# Shaping a minibinder to a strand and helix of a Sphingomonas acetyltransferase

The surface this binder covers is formed by an exposed β-strand, a helix lying beside it and a few nearby loop residues. It belongs to UDP-4-amino-4,6-dideoxy-N-acetyl-beta-L-altrosamine N-acetyltransferase from Sphingomonas, and the sequence shown may be just one domain. The binder has 65 residues and meets the site with two strands and two helices.

Target sequence: MREEDRARVLLWRNAPEVRRYMYDQDEIGLDQHRRWFAAVEADAKRHALIAETLAGPIGFVNIAELHPGVASWGFYVVPGSPQGTGALLGDAALRHAFDVLRLHKLCGEALACNERSVRFHARLGFRDEGTLRAHRLVDGVYRDVRCFGLLAEEWRARQ

Starting binder: MKMYAAAIDYNLPPEEVEKIVKRYIEEAEKLGKKQRVIIGSYNPKFNPEAREVALKLLKEWEERQ

This is the structural model for those sequences.
Amino acid sequence: MREEDRARVLLWRNAPEVRRYMYDQDEIGLDQHRRWFAAVEADAKRHALIAETLAGPIGFVNIAELHPGVASWGFYVVPGSPQGTGALLGDAALRHAFDVLRLHKLCGEALACNERSVRFHARLGFRDEGTLRAHRLVDGVYRDVRCFGLLAEEWRARQ
Amino acid sequence: MKMYAAAIDYNLPPEEVEKIVKRYIEEAEKLGKKQRVIIGSYNPKFNPEAREVALKLLKEWEERQ
């Protein structure tokens, strides 16, 4: 990944509207960010992706293989993007996961209090796979984490 | 009108990317959708020619809609 792309993603990650939904809400330093991308680029099971339109980038996606054919994902939209940009990002990311990476299953998670993310996973066709009770310490409170999964056959049936 | 998303491996040869993008455009047209999104890997093997082919085809498609 080029330095320009890493700098761009760092700015998106550190934007207040992105940070507030992260498990670690602190700003990330440039050296920490560079080490993270270096590790991702060295690992064939980890994929850092930029989604774009003709008008420019719309977001960042990472996909990390957990087991053969099974991966987790994380993402954020370019701050200030129009409503609906998340759906475009999600659709592109799922097609990459199932058509390019040929995954069997994609997993996601969200703080239970993050109703937007919970609804977003449902809208993309993820199925609820349970709740990890009091799983993450966020703002001094142990919060529930909702877990989601989407099978390749389920995604293809929705196309 | 719903947007149709494409996923392209920019590490592929440009001619393979061309075939893939044309197939995505054909699918989108059959479903009555407009495609505006490409997702690609930014790794050391990133092929600028593959991306250029994809963007050109999508621009041409946008212009005829």

Every structure and effect reported here comes from a computed prediction, and none is measured. Each variant adds mutations to the reference, meaning the best binder so far, and is compared with it. The starting binder is the first reference.

## Side chains around the target's E52 and R95

The first variant combines Y10->F, Y24->T and L55->F. In the reference, binder Y10 hydrogen-bonds to target E52, binder Y24 rests against target R95, and binder L55 touches target L54. In this binder, the combination is predicted to reduce binding. No reliable placement on the target emerges. Losing a hydroxyl, shortening an aromatic side chain and enlarging a leucine could each contribute, but their effects cannot be separated.

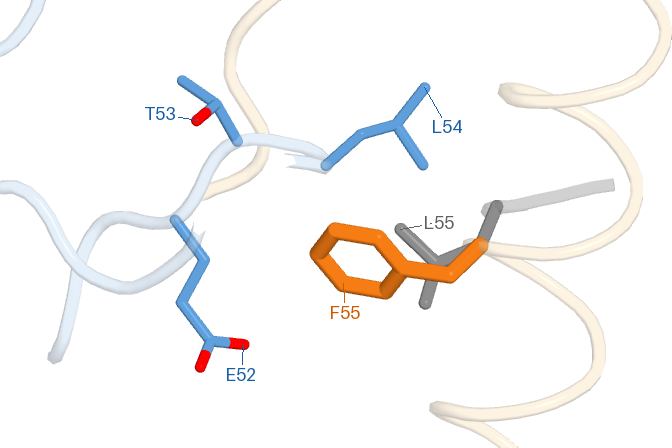
Binder L55->F is shown near target E52, T53 and L54, with the old side chain gray, the new one orange and the target's residues blue. Here and below, any dashes link polar atoms that lie close in one sampled model; the text follows the consensus of the predictions, so the two can differ.

The next variant makes A5->E, Y10->F and Y24->K. Binder A5, on the first strand, sits against target D91 and A92 and hydrogen-bonds through its backbone to target R95. The two tyrosines meet target E52 and R95 as before. If these mutations are introduced, binding is expected to weaken. The modelled arrangement is uncertain, though a glutamate beside the target's acidic D91 is one plausible liability.

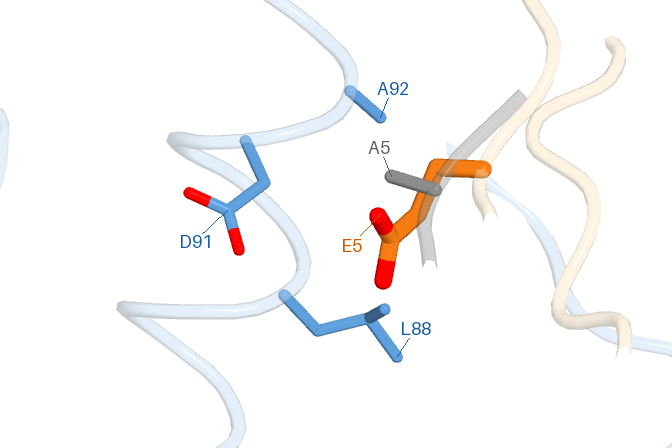
Binder A5->E is shown with target L88, D91 and A92.

V37->F, I38->K and E62->I follow. Binder V37 nestles against target I58 and L88, binder I38 pairs its backbone with that of target E52, and binder E62 leans on target L54. Computed against the reference, the outcome is negative for binding. No dependable contacts can be read from the model. Phenylalanine may be too bulky for the valine's place, although the other mutations could matter as much.

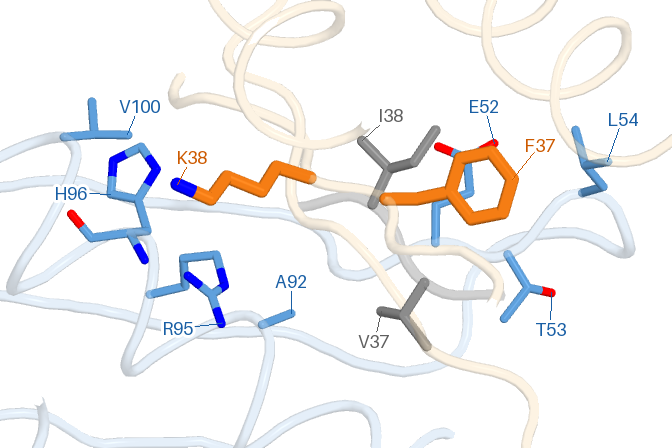
Binder V37->F and I38->K appear among target residues including E52, L54, A92 and H96.

Another variant pairs Y4->E with V37->D. Binder Y4 lies against target R95 and hydrogen-bonds to it, while binder V37 covers target I58 and L88. The predicted binding call for the pair is a loss, and the binder's position is left unresolved. Putting aspartate against two hydrocarbon side chains is a likely cost, since a charge must give up favorable contact with water to sit there.

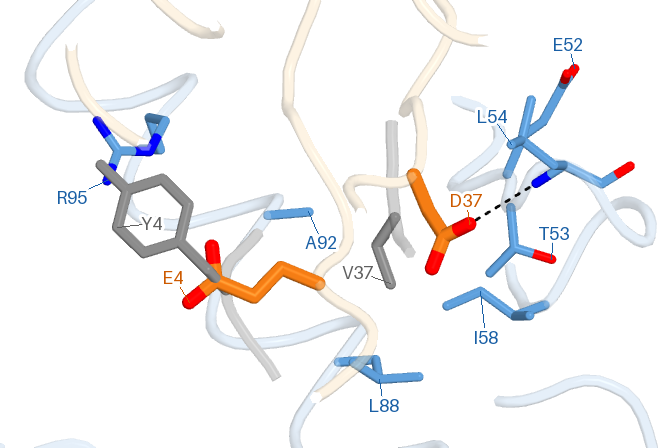
Binder V37->D and Y4->E appear with target residues including I58, L88 and R95.

Y4->E is then combined with R51->E. The tyrosine contacts target R95, and binder R51, on the second helix, forms a salt bridge with target E52. In this binder, the two glutamates reduce predicted binding. The complex is again too uncertain to inspect. Reversing the charge opposite target E52 could turn attraction into repulsion, but the missing tyrosine may also count. The starting binder remains the reference.

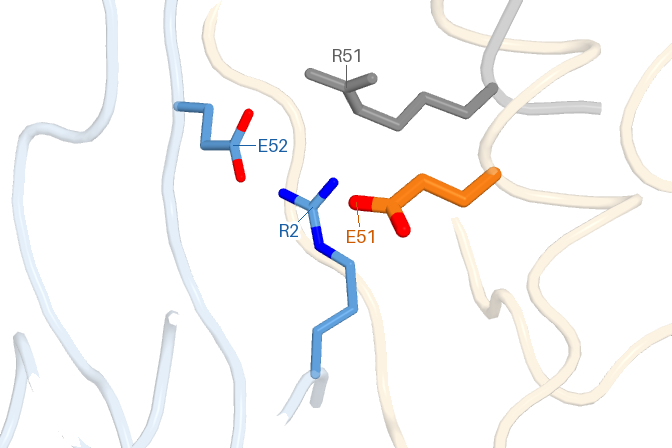
Binder R51->E is shown with target R2 and E52.

## The binder's strands beside the target's H96

The next mutations are I8->V, S41->N and L58->I. Binder I8 has no consistent target partner, binder S41 only grazes target A48 and L49, and binder L58 just reaches target L54. With all three introduced, binding is predicted to improve, and this variant becomes the reference.

The backbone of binder V8 now hydrogen-bonds to target H96, binder N41 also brushes that histidine, and binder I58 settles against target L54. Elsewhere, binder K2 gains a hydrogen bond to the backbone of target R158, binder L55 shifts from target L54 to E52, and binder Y4 loses its hydrogen bond to target R95. These modest substitutions seem to adjust how the whole binder sits, and none can take the credit alone.

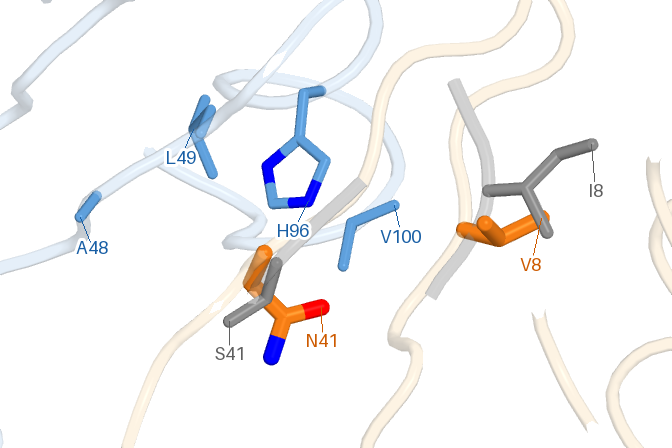
Binder S41->N and I8->V are shown with target A48, L49, H96 and V100.

A7->S and I39->L are made on this new reference. Binder A7 lies against target R95 and H96. Binder I39 reaches between the target's strand and helix, touching L49, A51, A92, A93 and H96 there. The computed outcome is negative for binding.

Binder S7 adds a hydrogen bond to target H96, and binder L39 keeps the isoleucine's partners while adding target V61. However, backbone hydrogen bonds disappear between binder V8 and target H96, and between binder Y42 and target A48. The added side-chain contacts may come at the expense of backbone fit.

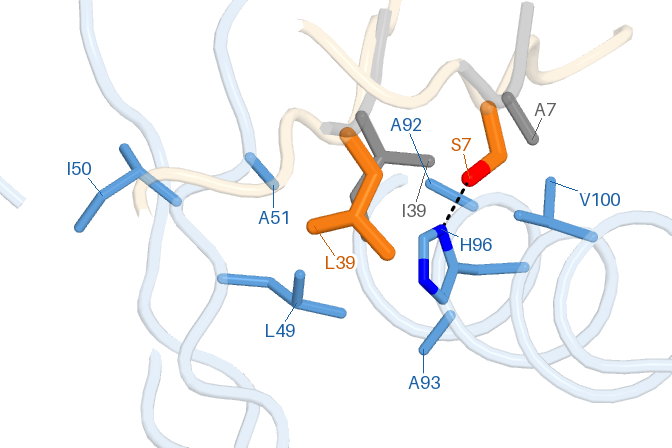
Binder I39->L and A7->S appear with target residues including L49, A51, A92 and H96.

V8->R, made alone, replaces the valine whose backbone bonds to target H96. The predicted call is a large loss of binding, with no trustworthy bound arrangement. Arginine has the same backbone groups as valine, so the likely trouble is that its long, charged side chain disturbs the local fit.

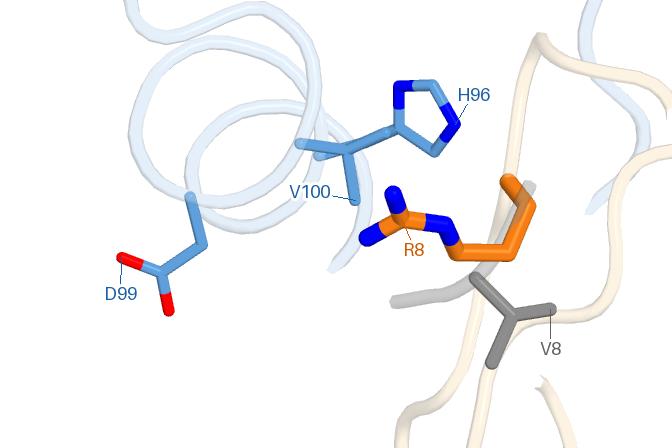
Binder V8->R is laid onto the reference pose near target H96, D99 and V100.

A7->V enlarges the alanine that faces target R95 and H96. In this binder, it is predicted to reduce binding. The valine keeps both partners and reaches target V100, but the binder's backbone bonds to target H96 and A48 are again lost, and binder I39 leaves target A93. Both larger residues tried at binder position 7 accompany the same backbone losses, which suggests that extra bulk here props the surfaces apart.

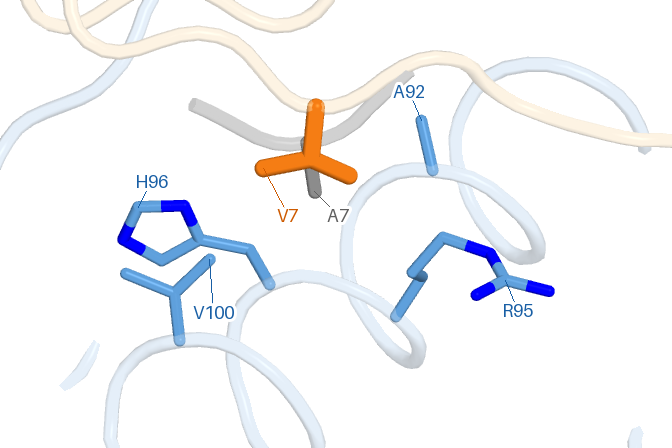
Binder A7->V is shown with target A92, R95, H96 and V100.

## The edges of the interface

Y42->L changes a residue on the binder's second strand. This tyrosine makes backbone bonds with target M1 and A48, rests on target M1, D5 and I50, and hydrogen-bonds to target E52. If leucine is introduced, binding is expected to stay about the same, so the reference keeps tyrosine.

The leucine retains the backbone bond to target A48 and touches target M1, D5, A48, I50 and F60, while binder N43 picks up a hydrogen bond to the backbone of target M1. The new contacts may roughly offset those lost.

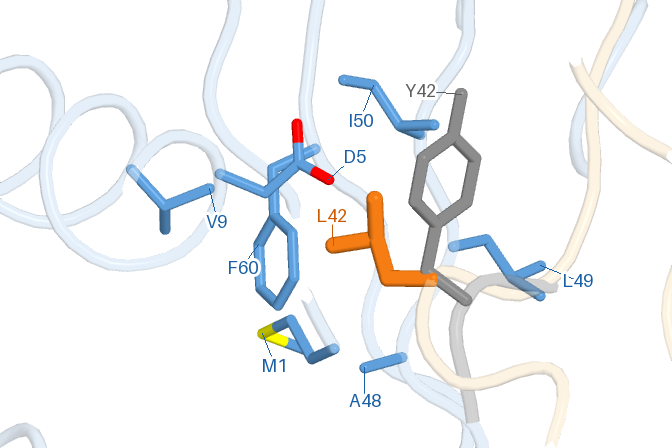
Binder Y42->L appears with target residues including M1, D5, A48, I50 and F60.

K2->I and Y24->W come next. Binder K2 hydrogen-bonds to the backbone of target R158, close to that residue's positive charge. Binder Y24 rests on target R95 and hydrogen-bonds to target D99. Compared with the reference, the computed effect on binding is negative. The isoleucine has no lasting target contact, and the tryptophan touches target R95 and D99 without the hydrogen bond. Losing these polar links may outweigh any relief from charge repulsion.

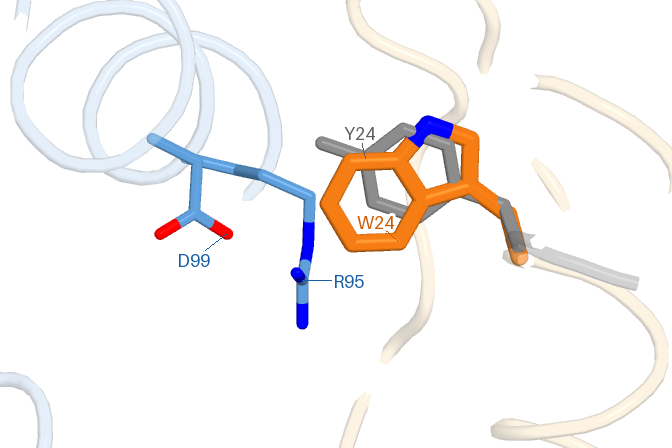
Binder Y24->W is shown with target R95 and D99.

The following variant carries Y4->N, V8->S and N43->T. Binder Y4 lies on target R95, binder V8 bonds through its backbone to target H96, and binder N43 skims target M1, R46, H47 and A48. The binding call is a large predicted loss, and no convincing pose is found. Both variants that put a polar residue at binder position 8 fare very poorly, consistent with a need for a hydrophobic side chain, though here the other mutations cloud that reading.

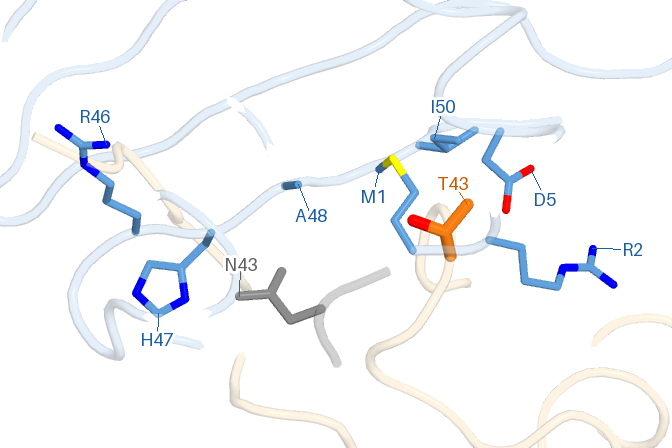
Binder N43->T is laid onto the reference pose near target residues including M1, R46, H47 and A48.

M3->Y replaces a methionine on the binder's first strand that touches target L88 and D91. In this binder, the mutation boosts predicted binding, and it is carried into the reference. The tyrosine lies against target A87 and L88, where its broad, rigid ring may cover the nonpolar patch better than a flexible methionine does. Contacts also shift farther away, with binder Y42 losing its hydrogen bonds to target M1 and E52, so the cause may not be wholly local.

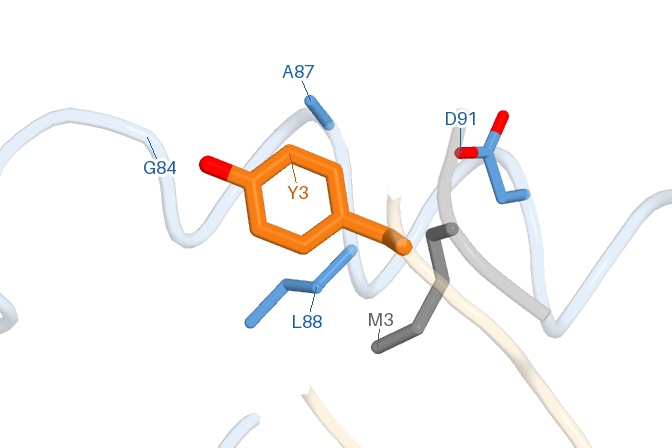
Binder M3->Y is shown with target G84, A87, L88 and D91.

Q35->E is then paired with W61->F. Binder Q35 touches target L88, whereas binder W61 has no regular partner on the target. If both are introduced, binding is predicted to weaken. Neither new residue holds a target contact. A glutamate may be less suited to lying beside leucine, or the smaller ring may alter the binder's own packing, and the contacts do not settle which.

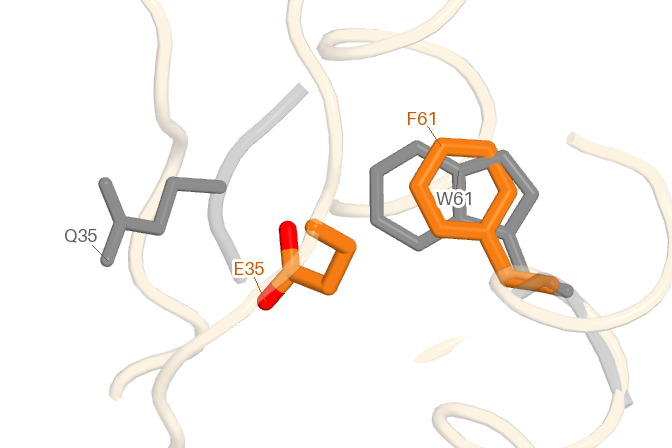
Binder Q35->E and W61->F are shown with the old binder laid onto the new pose and no target residue close enough to draw.

## The binder's second strand and the loop and helix beyond it

The next variant makes P44->S and I58->L, the latter restoring the starting leucine. Binder P44 is a loop residue with no persistent target contact in this reference, and binder I58 rests on target L54. The computed outcome is strongly positive for binding, and both mutations enter the reference.

Binder S44 only brushes target E41, and binder L58 still meets target L54. Contacts from binder Y42 to target D5 and from binder N43 to target E41 are lost. These changes do not explain so large a gain. Removing proline's backbone constraint might let the loop settle more favorably.

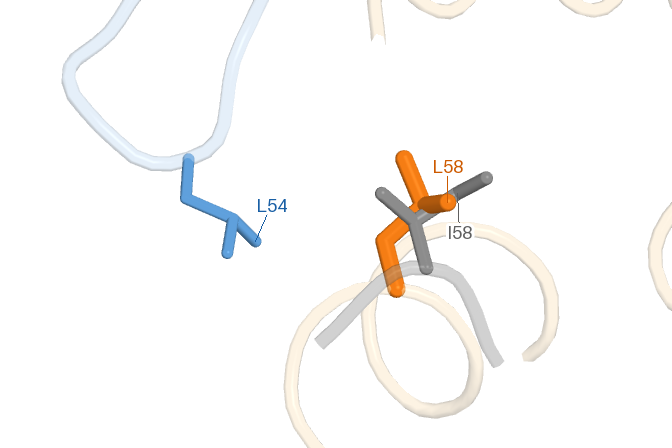
Binder I58->L is shown beside target L54.

Y42->R replaces a tyrosine that now touches target M1 and I50 and pairs its backbone with target A48. The predicted binding call is essentially no change, and the reference stays as it is. Arginine preserves those contacts and adds salt bridges to target D5 and E52. Such bridges may bring little net benefit when the charges are already well hydrated and a flexible side chain must be held still.

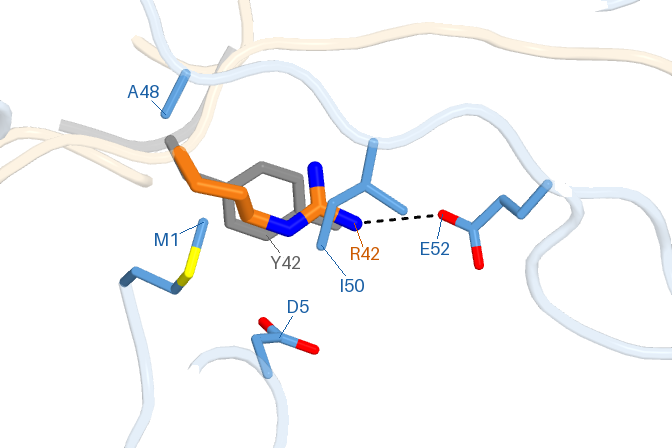
Binder Y42->R is shown with target M1, D5, A48, I50 and E52.

Y10->H, I39->L and G40->A are made together. Binder Y10 lightly touches target E52, binder I39 fills the space between the target's strand and helix, and binder G40 pairs its backbone with target I50. In this binder, the set is predicted to reduce binding sharply.

The histidine makes no stable target contact, and the leucine lacks the isoleucine's contacts with target L49 and A93. The alanine keeps its backbone pairing, but binder V8 loses its bond to target H96. A changed branch point and an added methyl group may together distort the fit of the strand. Both variants containing I39->L fare worse, though neither isolates it.

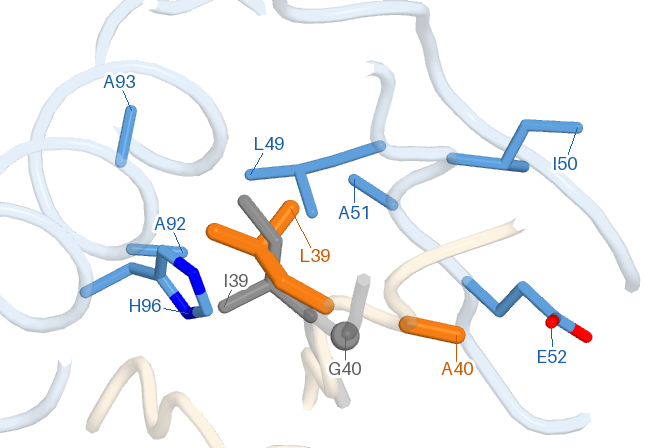
Binder I39->L and G40->A appear with target residues including L49, I50, A51, A93 and H96.

Y42->R is now combined with L58->I. The tyrosine meets target M1, I50 and the backbone of A48, and the leucine lies on target L54. With both introduced, binding is expected to remain about the same, and neither is kept. Arginine again bridges to target D5 and E52, and isoleucine maintains the contact with target L54. Since Y42->R alone is also neutral, binder position 58 appears to accept either residue. That points indirectly to P44->S as the main source of the earlier large gain.

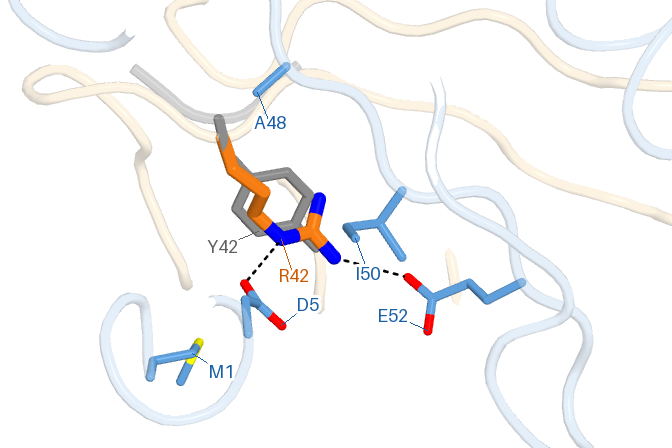
Binder Y42->R in this variant is drawn with target M1, D5, A48, I50 and E52.

G40->E gives a side chain to the glycine that pairs with the backbone of target I50. Computed against the reference, the outcome is strongly negative for binding. The pairing survives, but the glutamate sits near the negative charges of target D5 and E52. As in the variant containing G40->A, binder V8 loses its bond to target H96 and binder L55 leaves target E52. The shared pattern suggests little room for a side chain here, with charge repulsion a probable further cost for glutamate.

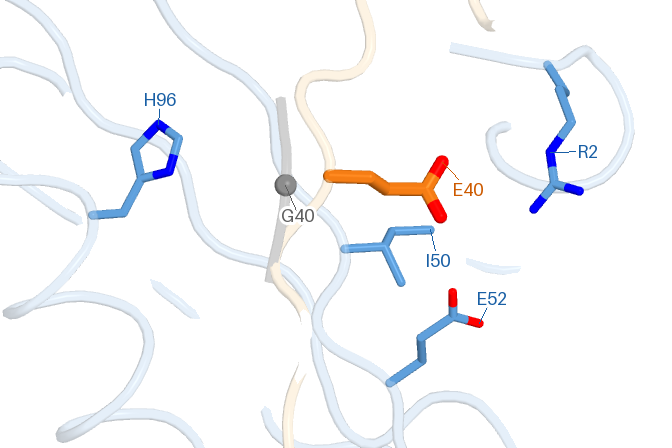
Binder G40->E is shown with target R2, I50, E52 and H96.

## The whole interface

The best design overall is the reference produced by P44->S and I58->L. It differs from the start by M3->Y, I8->V, S41->N and P44->S. Its predicted binding is far better than that of the starting binder, and its interface is modelled with confidence.

Final binder: MKYYAAAVDYNLPPEEVEKIVKRYIEEAEKLGKKQRVIIGNYNSKFNPEAREVALKLLKEWEERQ

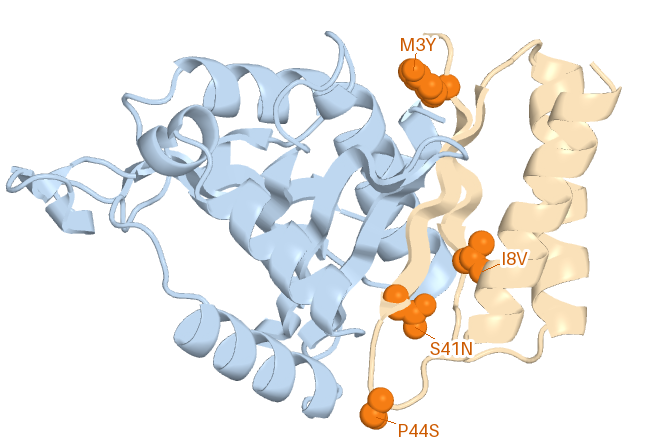
The whole final complex is shown with the target pale blue, the binder pale orange and the side chains that differ from the start as orange spheres.

The predictions favor a binder that pairs with the target's exposed strand, with the backbones of binder I38, G40 and Y42 bonding to target E52, I50 and A48 respectively. Branched hydrophobic side chains support that pairing: binder V37 covers target I58 and L88, and binder I39 fits between strand and helix. Along the target's helix, the favored binder residues are tyrosine at position 3, alanine at 5 and 7, valine at 8 with its backbone bonded to target H96, and tyrosine at 24 against target R95.

There is more predicted freedom at binder position 42, which accepts tyrosine, leucine or arginine, and at 58, where leucine or isoleucine covers target L54. Serine appears preferable to proline at binder position 44. The retained salt bridge from binder R51 to target E52 suits that acidic spot, although it is never tested alone.

The predictions most clearly disfavor extra bulk at binder position 7, arginine at 8 and glutamate in place of glycine at 40. Combined variants also caution against acidic residues at binder positions 5, 37 and 51. On this surface, they favor keeping the backbones closely fitted over adding side-chain contacts that disturb that fit.